# Substitutions in a minibinder against the RRM domain of mitochondrial escape protein 2

The target was the RRM domain of mitochondrial escape protein 2 from Candida glabrata.

Target sequence: TTVIIKCQGPPLTEEEIYSLFRRYGTIIDIFPPNDTNKHFRVKYRSYRGAICAKNCVSGIEIHNTVLHLQYENV

Starting binder: SKKNPLDKIFDAFVAVVEENEGSPDANEYFRMAQISAVESLLGEPALGFSKKGTKDLRTSLKKNKAPGVTLDQLLAIFRVVTKVIVKILFQ

Predicted complex (target, then binder):
Amino acid sequence: TTVIIKCQGPPLTEEEIYSLFRRYGTIIDIFPPNDTNKHFRVKYRSYRGAICAKNCVSGIEIHNTVLHLQYENV
Amino acid sequence: SKKNPLDKIFDAFVAVVEENEGSPDANEYFRMAQISAVESLLGEPALGFSKKGTKDLRTSLKKNKAPGVTLDQLLAIFRVVTKVIVKILFQ
Repeated sequence: TTVIIKCQGPPLTEEEIYSLFRRYGTIIDIFPPNDTNKHFRVKYRSYRGAICAKNCVSGIEIHNTVLHLQYENV
Repeated sequence: SKKNPLDKIFDAFVAVVEENEGSPDANEYFRMAQISAVESLLGEPALGFSKKGTKDLRTSLKKNKAPGVTLDQLLAIFRVVTKVIVKILFQ
């Protein structure tokens, strides 16, 4: 299960994403923004990790960046 | 290794959830893992939870080795702890 991480403000680095999101579940992959997908995407082993991440992190401000999380359609 | 006490609590939580994911009782294990993690987090000195401010939740957790504590209540504690973790990580 994959969570989309939208940064309102300066984007976080991949290391910052990992450091924060690794506690909610095992991360299979982190997909950085590209031309097609403009936001970080984090793939968890378990959808329960994704539930925890979304409910715990969405809306939180880190410095000048607010994070908005959504589940990806699969 | 350099794991702090908060990392150990979350690692244990993740392990229980993921080890039981294939079980017919996986949702029960998810709930039980959340309860155990919250109990550990409320007891963690570094987080500074007040005894007064957490009294009702602590009472409900005791009953809830019986039913009654909702997923929303448990995730609210995880969210408070997340804000503390953010301050530690991104000072």

All structures and changes in binding described here were predicted by computation, and none was measured.

## The contact faces of helices 1 and 4

The first mutant changed glutamate 18 to isoleucine and was predicted to associate far less readily than the baseline, the best design so far, which here was the starting binder. Glu18, in binder helix 1, had packed against target Thr26 and hydrogen-bonded to both its side chain and backbone. Isoleucine cannot make those bonds, which may explain why no reliable complex emerged.

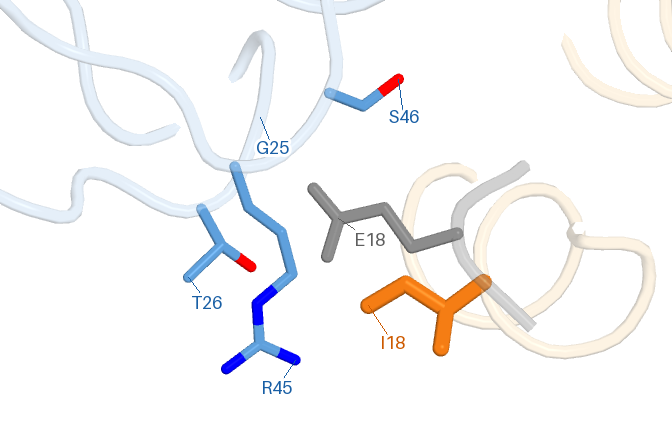
Glutamate 18 to isoleucine near target Thr26, with the old side chain gray, the new one orange and target residues blue. These views use one predicted model apiece and draw its polar contacts as dashes; the text goes by what most predictions agree on, which may be fewer bonds.

The outcome of changing arginine 79 to tryptophan was a large predicted loss of binding. From binder helix 4, Arg79 had donated hydrogen bonds to the backbone of target Asn55 and Ser58 while resting on Cys56. The mutant could not be placed with confidence, plausibly because a rigid indole could not reach those backbone groups as the flexible arginine had.

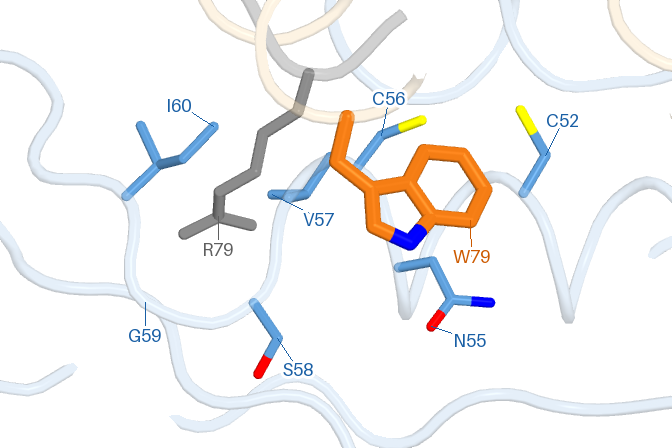
Arginine 79 to tryptophan beside target Asn55, Cys56 and Ser58.

With phenylalanine 78 changed to isoleucine, the binder was expected to hold the target far more loosely. Both side chains touched target Cys56 from helix 4, although the salt bridge between binder Glu21 and target Arg48 disappeared. The local contacts did not explain so large a loss; branching at the beta carbon may have fitted this helical site poorly.

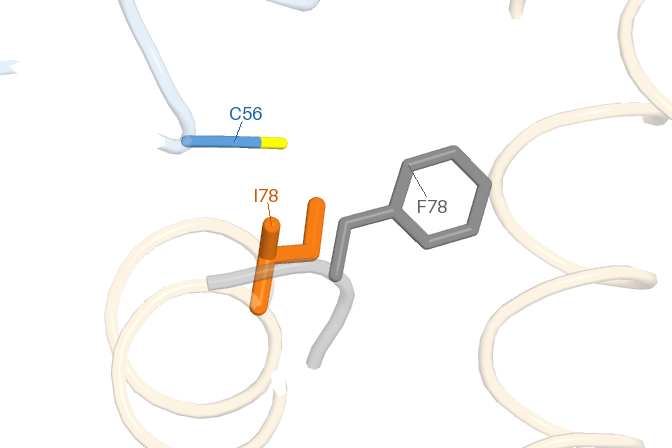
Phenylalanine 78 to isoleucine beside target Cys56.

A mutant combining leucine 75 to methionine, arginine 79 to leucine and leucine 89 to tryptophan, all in helix 4, associated less readily in the model. Met75 kept target Asn55 but lost Cys52. Leu79 touched target Ile60 in place of Cys56 and made no backbone hydrogen bonds. Trp89 only grazed target Ser19, whereas leucine had also brushed Leu20 and Arg23. The missing hydrogen bonds were a plausible cause, but the three effects could not be separated.

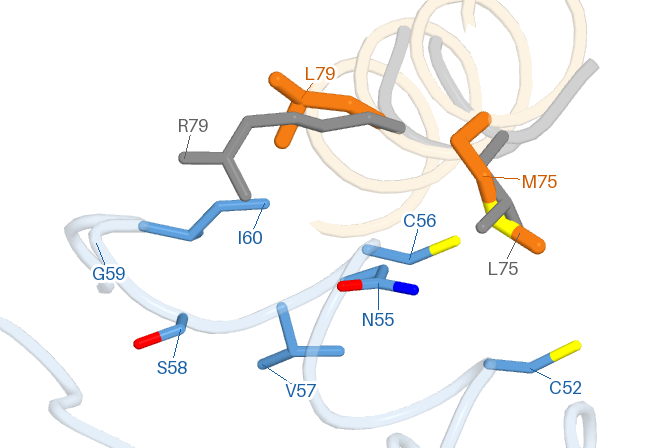
Arginine 79 to leucine and leucine 75 to methionine near target Cys52, Asn55, Ser58 and Ile60.

## Helix 1 and its neighbors

Changing aspartate 7 to glutamine, phenylalanine 13 to leucine and isoleucine 85 to aspartate produced a large computed loss of binding, with no dependable pose. In helix 1, Asp7 had formed salt bridges with target Arg22 and Arg23, and Phe13 had touched target Cys52. Ile85, in helix 4, had lain against target Arg23. A charge pair and two nonpolar contacts were altered together, so no one substitution could be blamed.

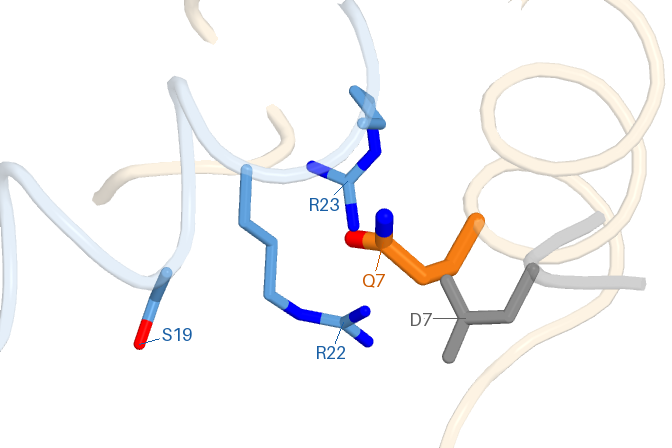
Aspartate 7 to glutamine beside target Ser19, Arg22 and Arg23.

Once phenylalanine 10 to leucine, phenylalanine 13 to leucine and alanine 26 to glycine were introduced, predicted binding was far looser and the binding position uncertain. The two rings had rested on target Arg23 and Cys52, respectively, while Ala26 in helix 2 had only skimmed target Arg48. Smaller side chains may have left gaps, and glycine may have destabilized its helix.

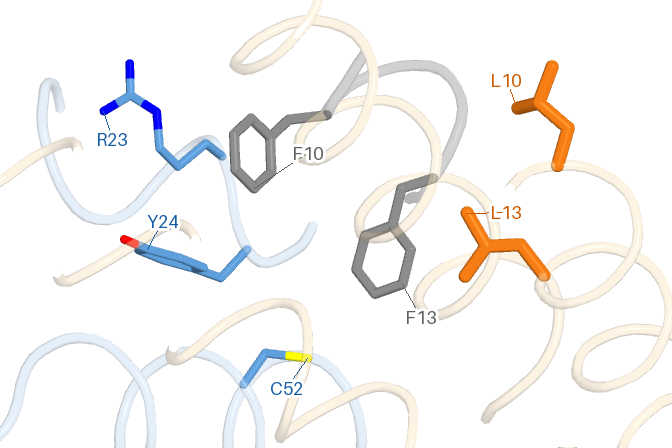
Phenylalanines 10 and 13 to leucine near target Arg23, Tyr24 and Cys52.

The phenylalanine 13 to valine mutant was predicted to associate far less readily. Valine lost the contact with target Cys52 and made no other lasting one. Elsewhere, binder Glu18 gained a salt bridge with target Arg45 and binder Val86 reached target Ile60, but binder Lys3 came close to the like-charged target Arg22. These shifts suggested that the ring had helped to position helix 1.

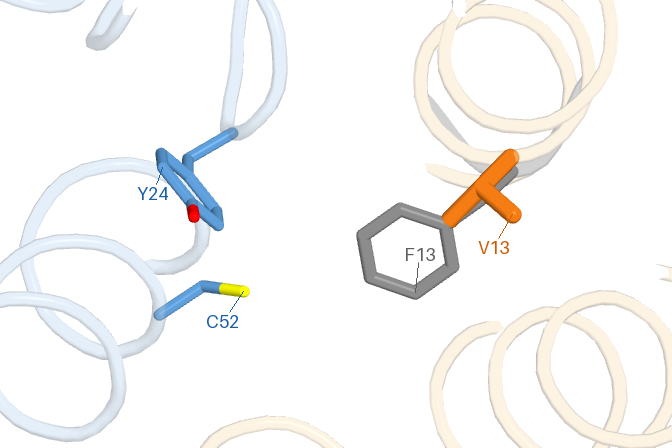
Phenylalanine 13 to valine near target Tyr24 and Cys52.

The outcome of glutamate 18 to valine was a large loss of modelled binding, and no trustworthy complex was obtained. Like isoleucine, valine had no polar group to offer target Thr26. Together the two mutants suggested that nonpolar packing could not replace the glutamate's hydrogen bonds.

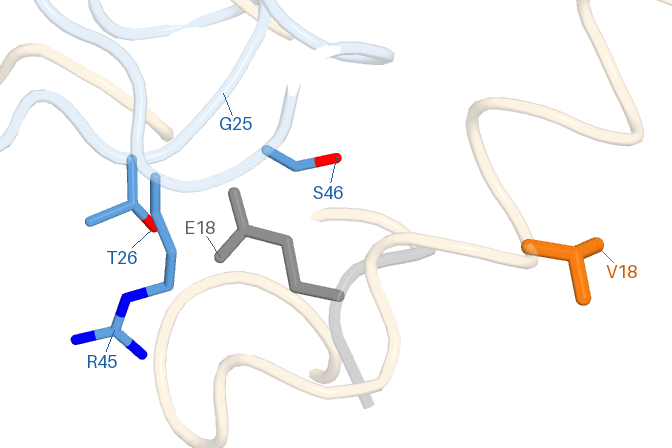
Glutamate 18 to valine near target Gly25, Thr26, Arg45 and Ser46.

With phenylalanine 30 changed to tyrosine, the binder was predicted to bind about as before. This helix 2 ring stayed on target Arg48 but left Cys52, and the salt bridge from binder Glu21 to target Arg48 was lost. In possible compensation, binder Phe78 reached target Cys52, Arg79 bonded to the target's Cys56 backbone, and Leu89 met target Leu20. The substitution was not retained.

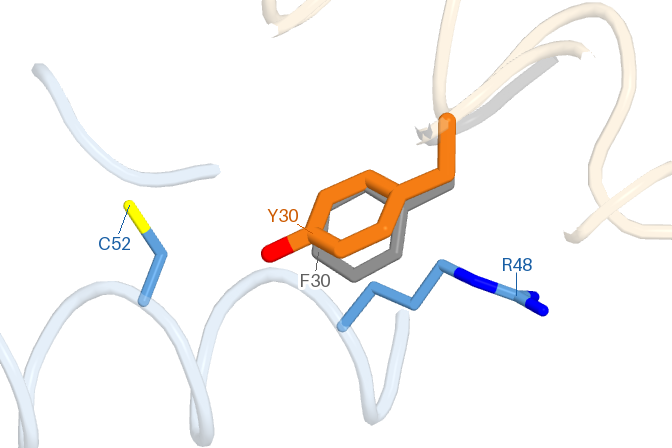
Phenylalanine 30 to tyrosine beside target Arg48 and Cys52.

## Helices 1 and 4 and the outlying helix 3

The leucine 75 to tyrosine mutant associated more readily than the baseline in the prediction. In helix 4, leucine had covered target Cys52 and Asn55, and tyrosine added Cys56. The broader ring probably covered this part of the target helix more fully. This mutant became the baseline.

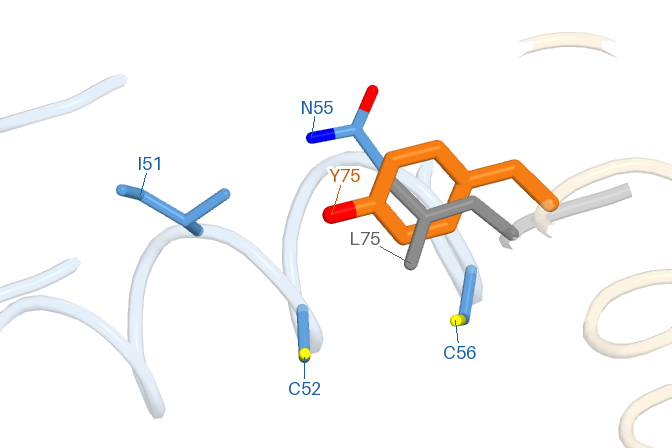
Leucine 75 to tyrosine beside target Ile51, Cys52, Asn55 and Cys56.

Changing arginine 58 to lysine brought a predicted loss of binding. Neither side chain at this position in binder helix 3 made a persistent contact with the target, and the positive charge was conserved. The interface offered no explanation, and arginine was kept.

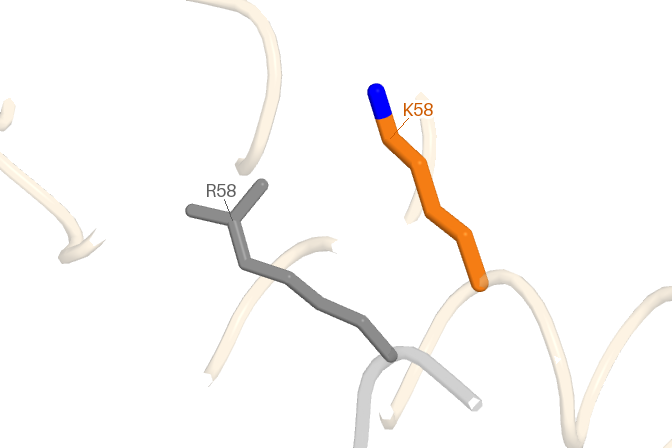
Arginine 58 to lysine in the binder, with no target residue near enough to draw.

With valine 14 changed to proline, the binder was expected to bind far more loosely. Valine had lain on target Tyr24 and Gly25, whereas proline touched only Gly25. Binder Glu21 packed against target Ser46 but lost its salt bridge to Arg48, and binder Thr82 left target Ile60. Proline lacks a backbone amide hydrogen and probably distorted helix 1.

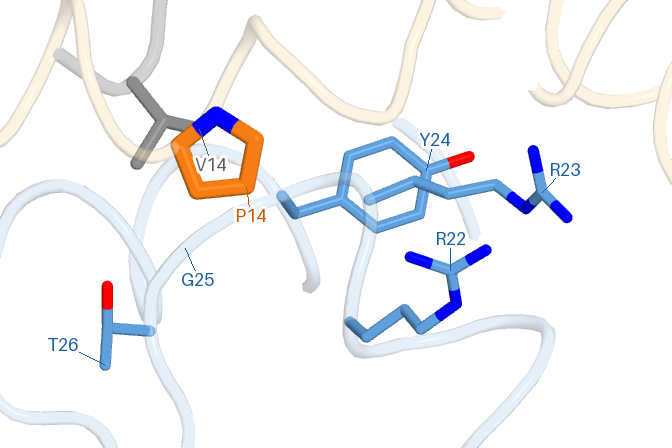
Valine 14 to proline beside target Tyr24 and Gly25.

A mutant carrying aspartate 56 to lysine, asparagine 64 to leucine and glutamine 73 to glutamate was computed to associate more readily. None of these positions, two in helix 3 and one in helix 4, held a stable target contact before or after. Nevertheless, binder Leu6 gained a backbone hydrogen bond to target Arg23, Asp7 packed on target Arg22, and Glu18 paired with target Arg45. Binder Phe13, Val14 and Glu21 lost their links to target Cys52, Tyr24 and Arg48, respectively. The effect was presumably indirect and could not be assigned to one substitution. All three joined Tyr75 in the baseline.

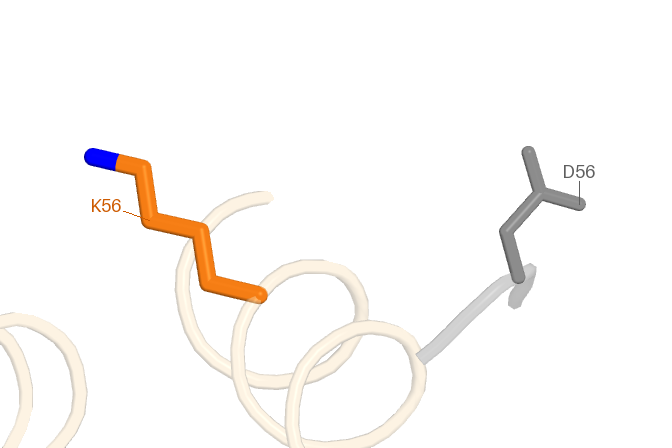
Aspartate 56 to lysine in the binder, with no target residue within drawing distance.

## Helix 4 and the binder's outer surface

The outcome of phenylalanine 78 to leucine was no real change in predicted binding, and the baseline stood. The ring had by now spanned target Tyr24, Cys52 and Cys56. Leucine kept only Cys56, while binder Val14 regained target Tyr24. The contrast with isoleucine, tested in an earlier background, suggested that side-chain shape mattered more than aromaticity.

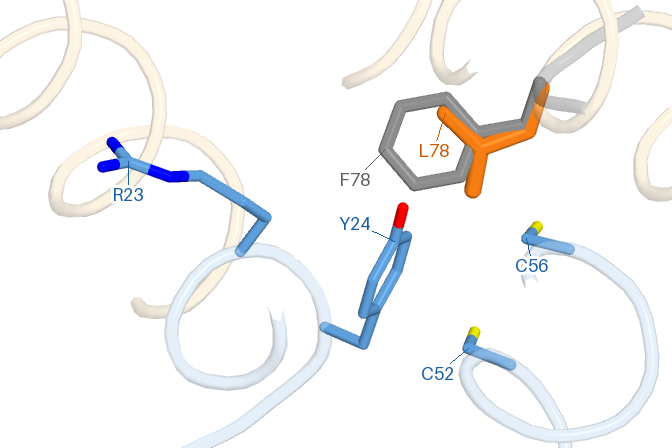
Phenylalanine 78 to leucine near target Tyr24, Cys52 and Cys56.

With proline 24 to glutamate, proline 45 to lysine and tyrosine 75 to leucine, modelled binding stayed about the same, and none was carried forward. The two loop positions lay away from the target. Leu75 touched target Ile51, Cys52 and Asn55, just as tyrosine did in this baseline, which may explain the tolerance. Binder Thr82 gained target Cys56, while Phe78 lost target Cys52 and Arg79 lost target Ile60.

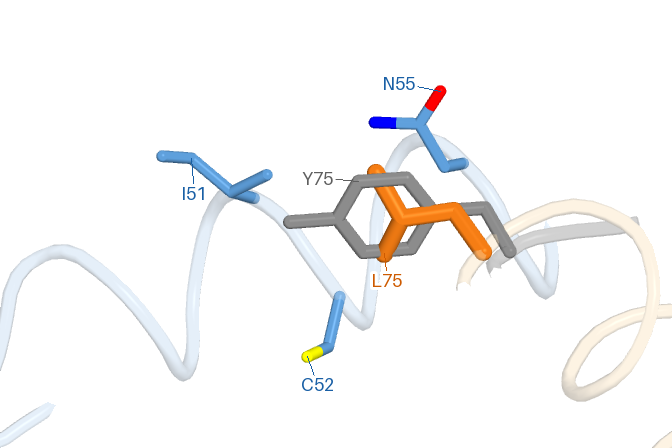
Tyrosine 75 to leucine beside target Ile51, Cys52 and Asn55.

The alanine 15 to glutamate mutant was predicted to associate about as readily as the baseline. Although it lay in helix 1, neither side chain engaged the target consistently, so the added charge apparently found no partner. Alanine was kept.

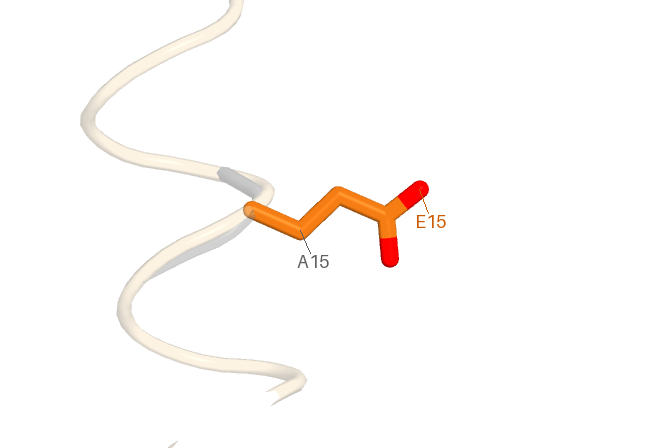
Alanine 15 to glutamate, with no target residue near enough to show.

Combining alanine 15 to glutamate, tyrosine 75 to leucine and phenylalanine 78 to leucine gave no real change in computed binding, leaving the baseline in place. Glu15 stayed clear of the target, and both leucines reproduced the contacts of the rings they replaced. Binder Val14 gained target Tyr24 and Thr82 gained target Cys56, while Arg79 lost target Ile60. Aliphatic side chains seemed adequate for this patch in this background.

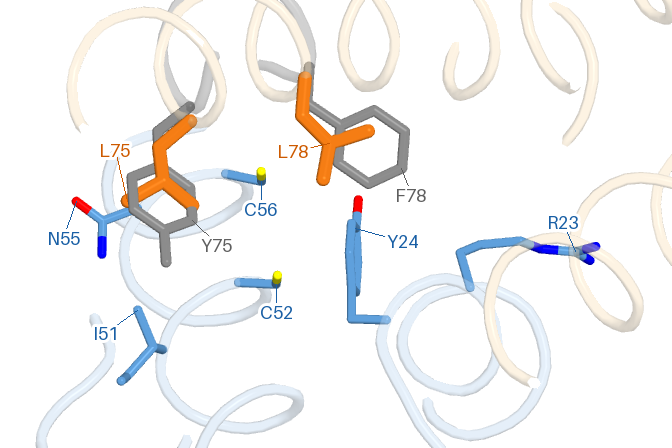
Tyrosine 75 and phenylalanine 78 to leucine near target Tyr24, Ile51, Cys52, Asn55 and Cys56.

Once aspartate 7 to tryptophan, aspartate 11 to tryptophan and tyrosine 75 to threonine were in place, predicted binding was far looser. Both helix 1 tryptophans lay on target Arg23, but the salt bridges from Asp7 to target Arg22 and Arg23, and from Asp11 to target Arg22, were gone. Thr75 made no lasting target contact. Binder Leu6, Phe30 and Thr82 also lost interactions with target Arg23, Cys52 and Tyr24, respectively. Lost charge pairing and lost packing could both have contributed.

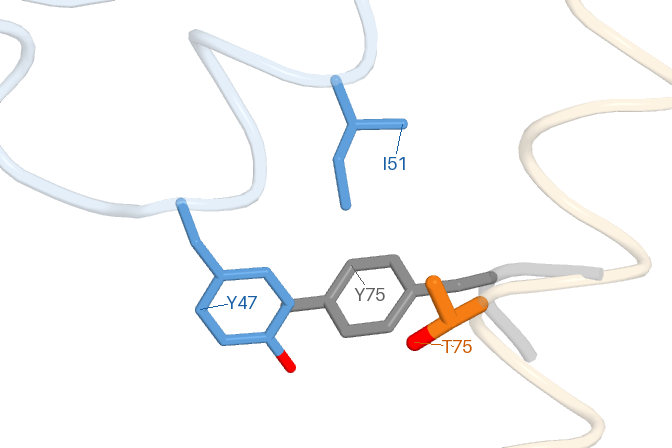
Tyrosine 75 to threonine near target Tyr47 and Ile51.

The mutant with serine 40 to alanine, arginine 58 to lysine and tyrosine 75 to leucine was expected to associate about as readily as the baseline and was not retained. Positions 40 and 58, in helices 2 and 3, remained outside the interface. Leu75 held target Cys52 and Asn55 but not Ile51. As before, binder Thr82 gained target Cys56, while Phe78 and Arg79 lost target Cys52 and Ile60. The earlier penalty for Lys58 was not evident, so it may have depended on the background.

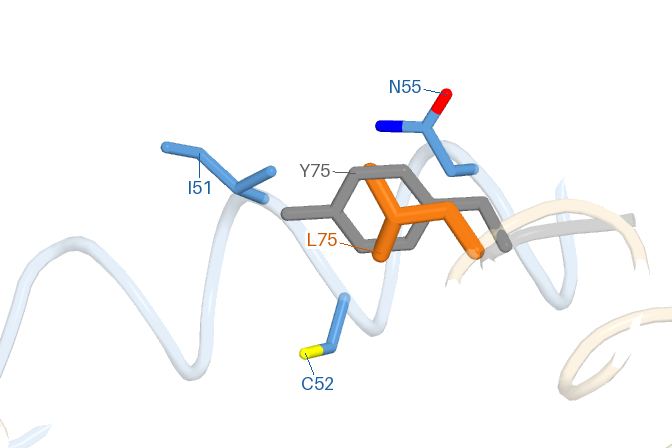
Tyrosine 75 to leucine near target Ile51, Cys52 and Asn55.

## The interface as a whole

The best design carried leucine 75 to tyrosine, aspartate 56 to lysine, asparagine 64 to leucine and glutamine 73 to glutamate. It was predicted to bind far better than the starting binder, with a confidently modelled interface.

Final binder: SKKNPLDKIFDAFVAVVEENEGSPDANEYFRMAQISAVESLLGEPALGFSKKGTKKLRTSLKKLKAPGVTLDELYAIFRVVTKVIVKILFQ

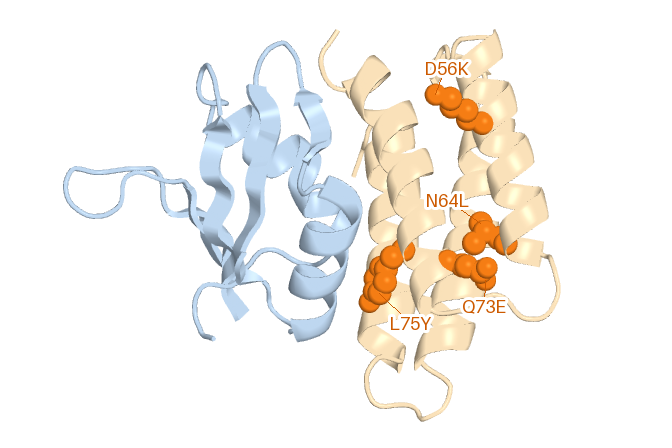
The final complex, with the target pale blue, the binder pale orange and side chains that differ from the start as orange spheres.

The predictions favored a polar side chain at binder position 18, where glutamate bonded to target Thr26 and paired with Arg45, and arginine at 79 for the target backbone at Asn55 and Ser58. Aspartates at binder positions 7 and 11 suited target Arg22 and Arg23, although neither was tested alone.

On target Tyr24 and the helix bearing Ile51, Cys52 and Cys56, the models favored sizeable, largely nonpolar side chains: tyrosine or leucine at binder position 75, and phenylalanine or leucine at 78. The early advantage of Tyr75 was not apparent in later combined mutants. Binder position 30 accepted either phenylalanine or tyrosine. Phe13 appeared worth keeping even without a target contact in the final model, perhaps as support for the binder's fold. Binder Thr82, Val86 and Phe90 completed the interface at target Tyr24, Ile60, Ile62 and Leu20, but were never varied.

The predictions disfavored nonpolar replacements for binder Glu18, tryptophan at 79, isoleucine at 78, valine at 13 and proline at 14, as well as combinations that removed the acidic groups facing the target's arginines. Substitutions away from the interface shifted predicted binding in both directions, so those positions could not be assumed neutral.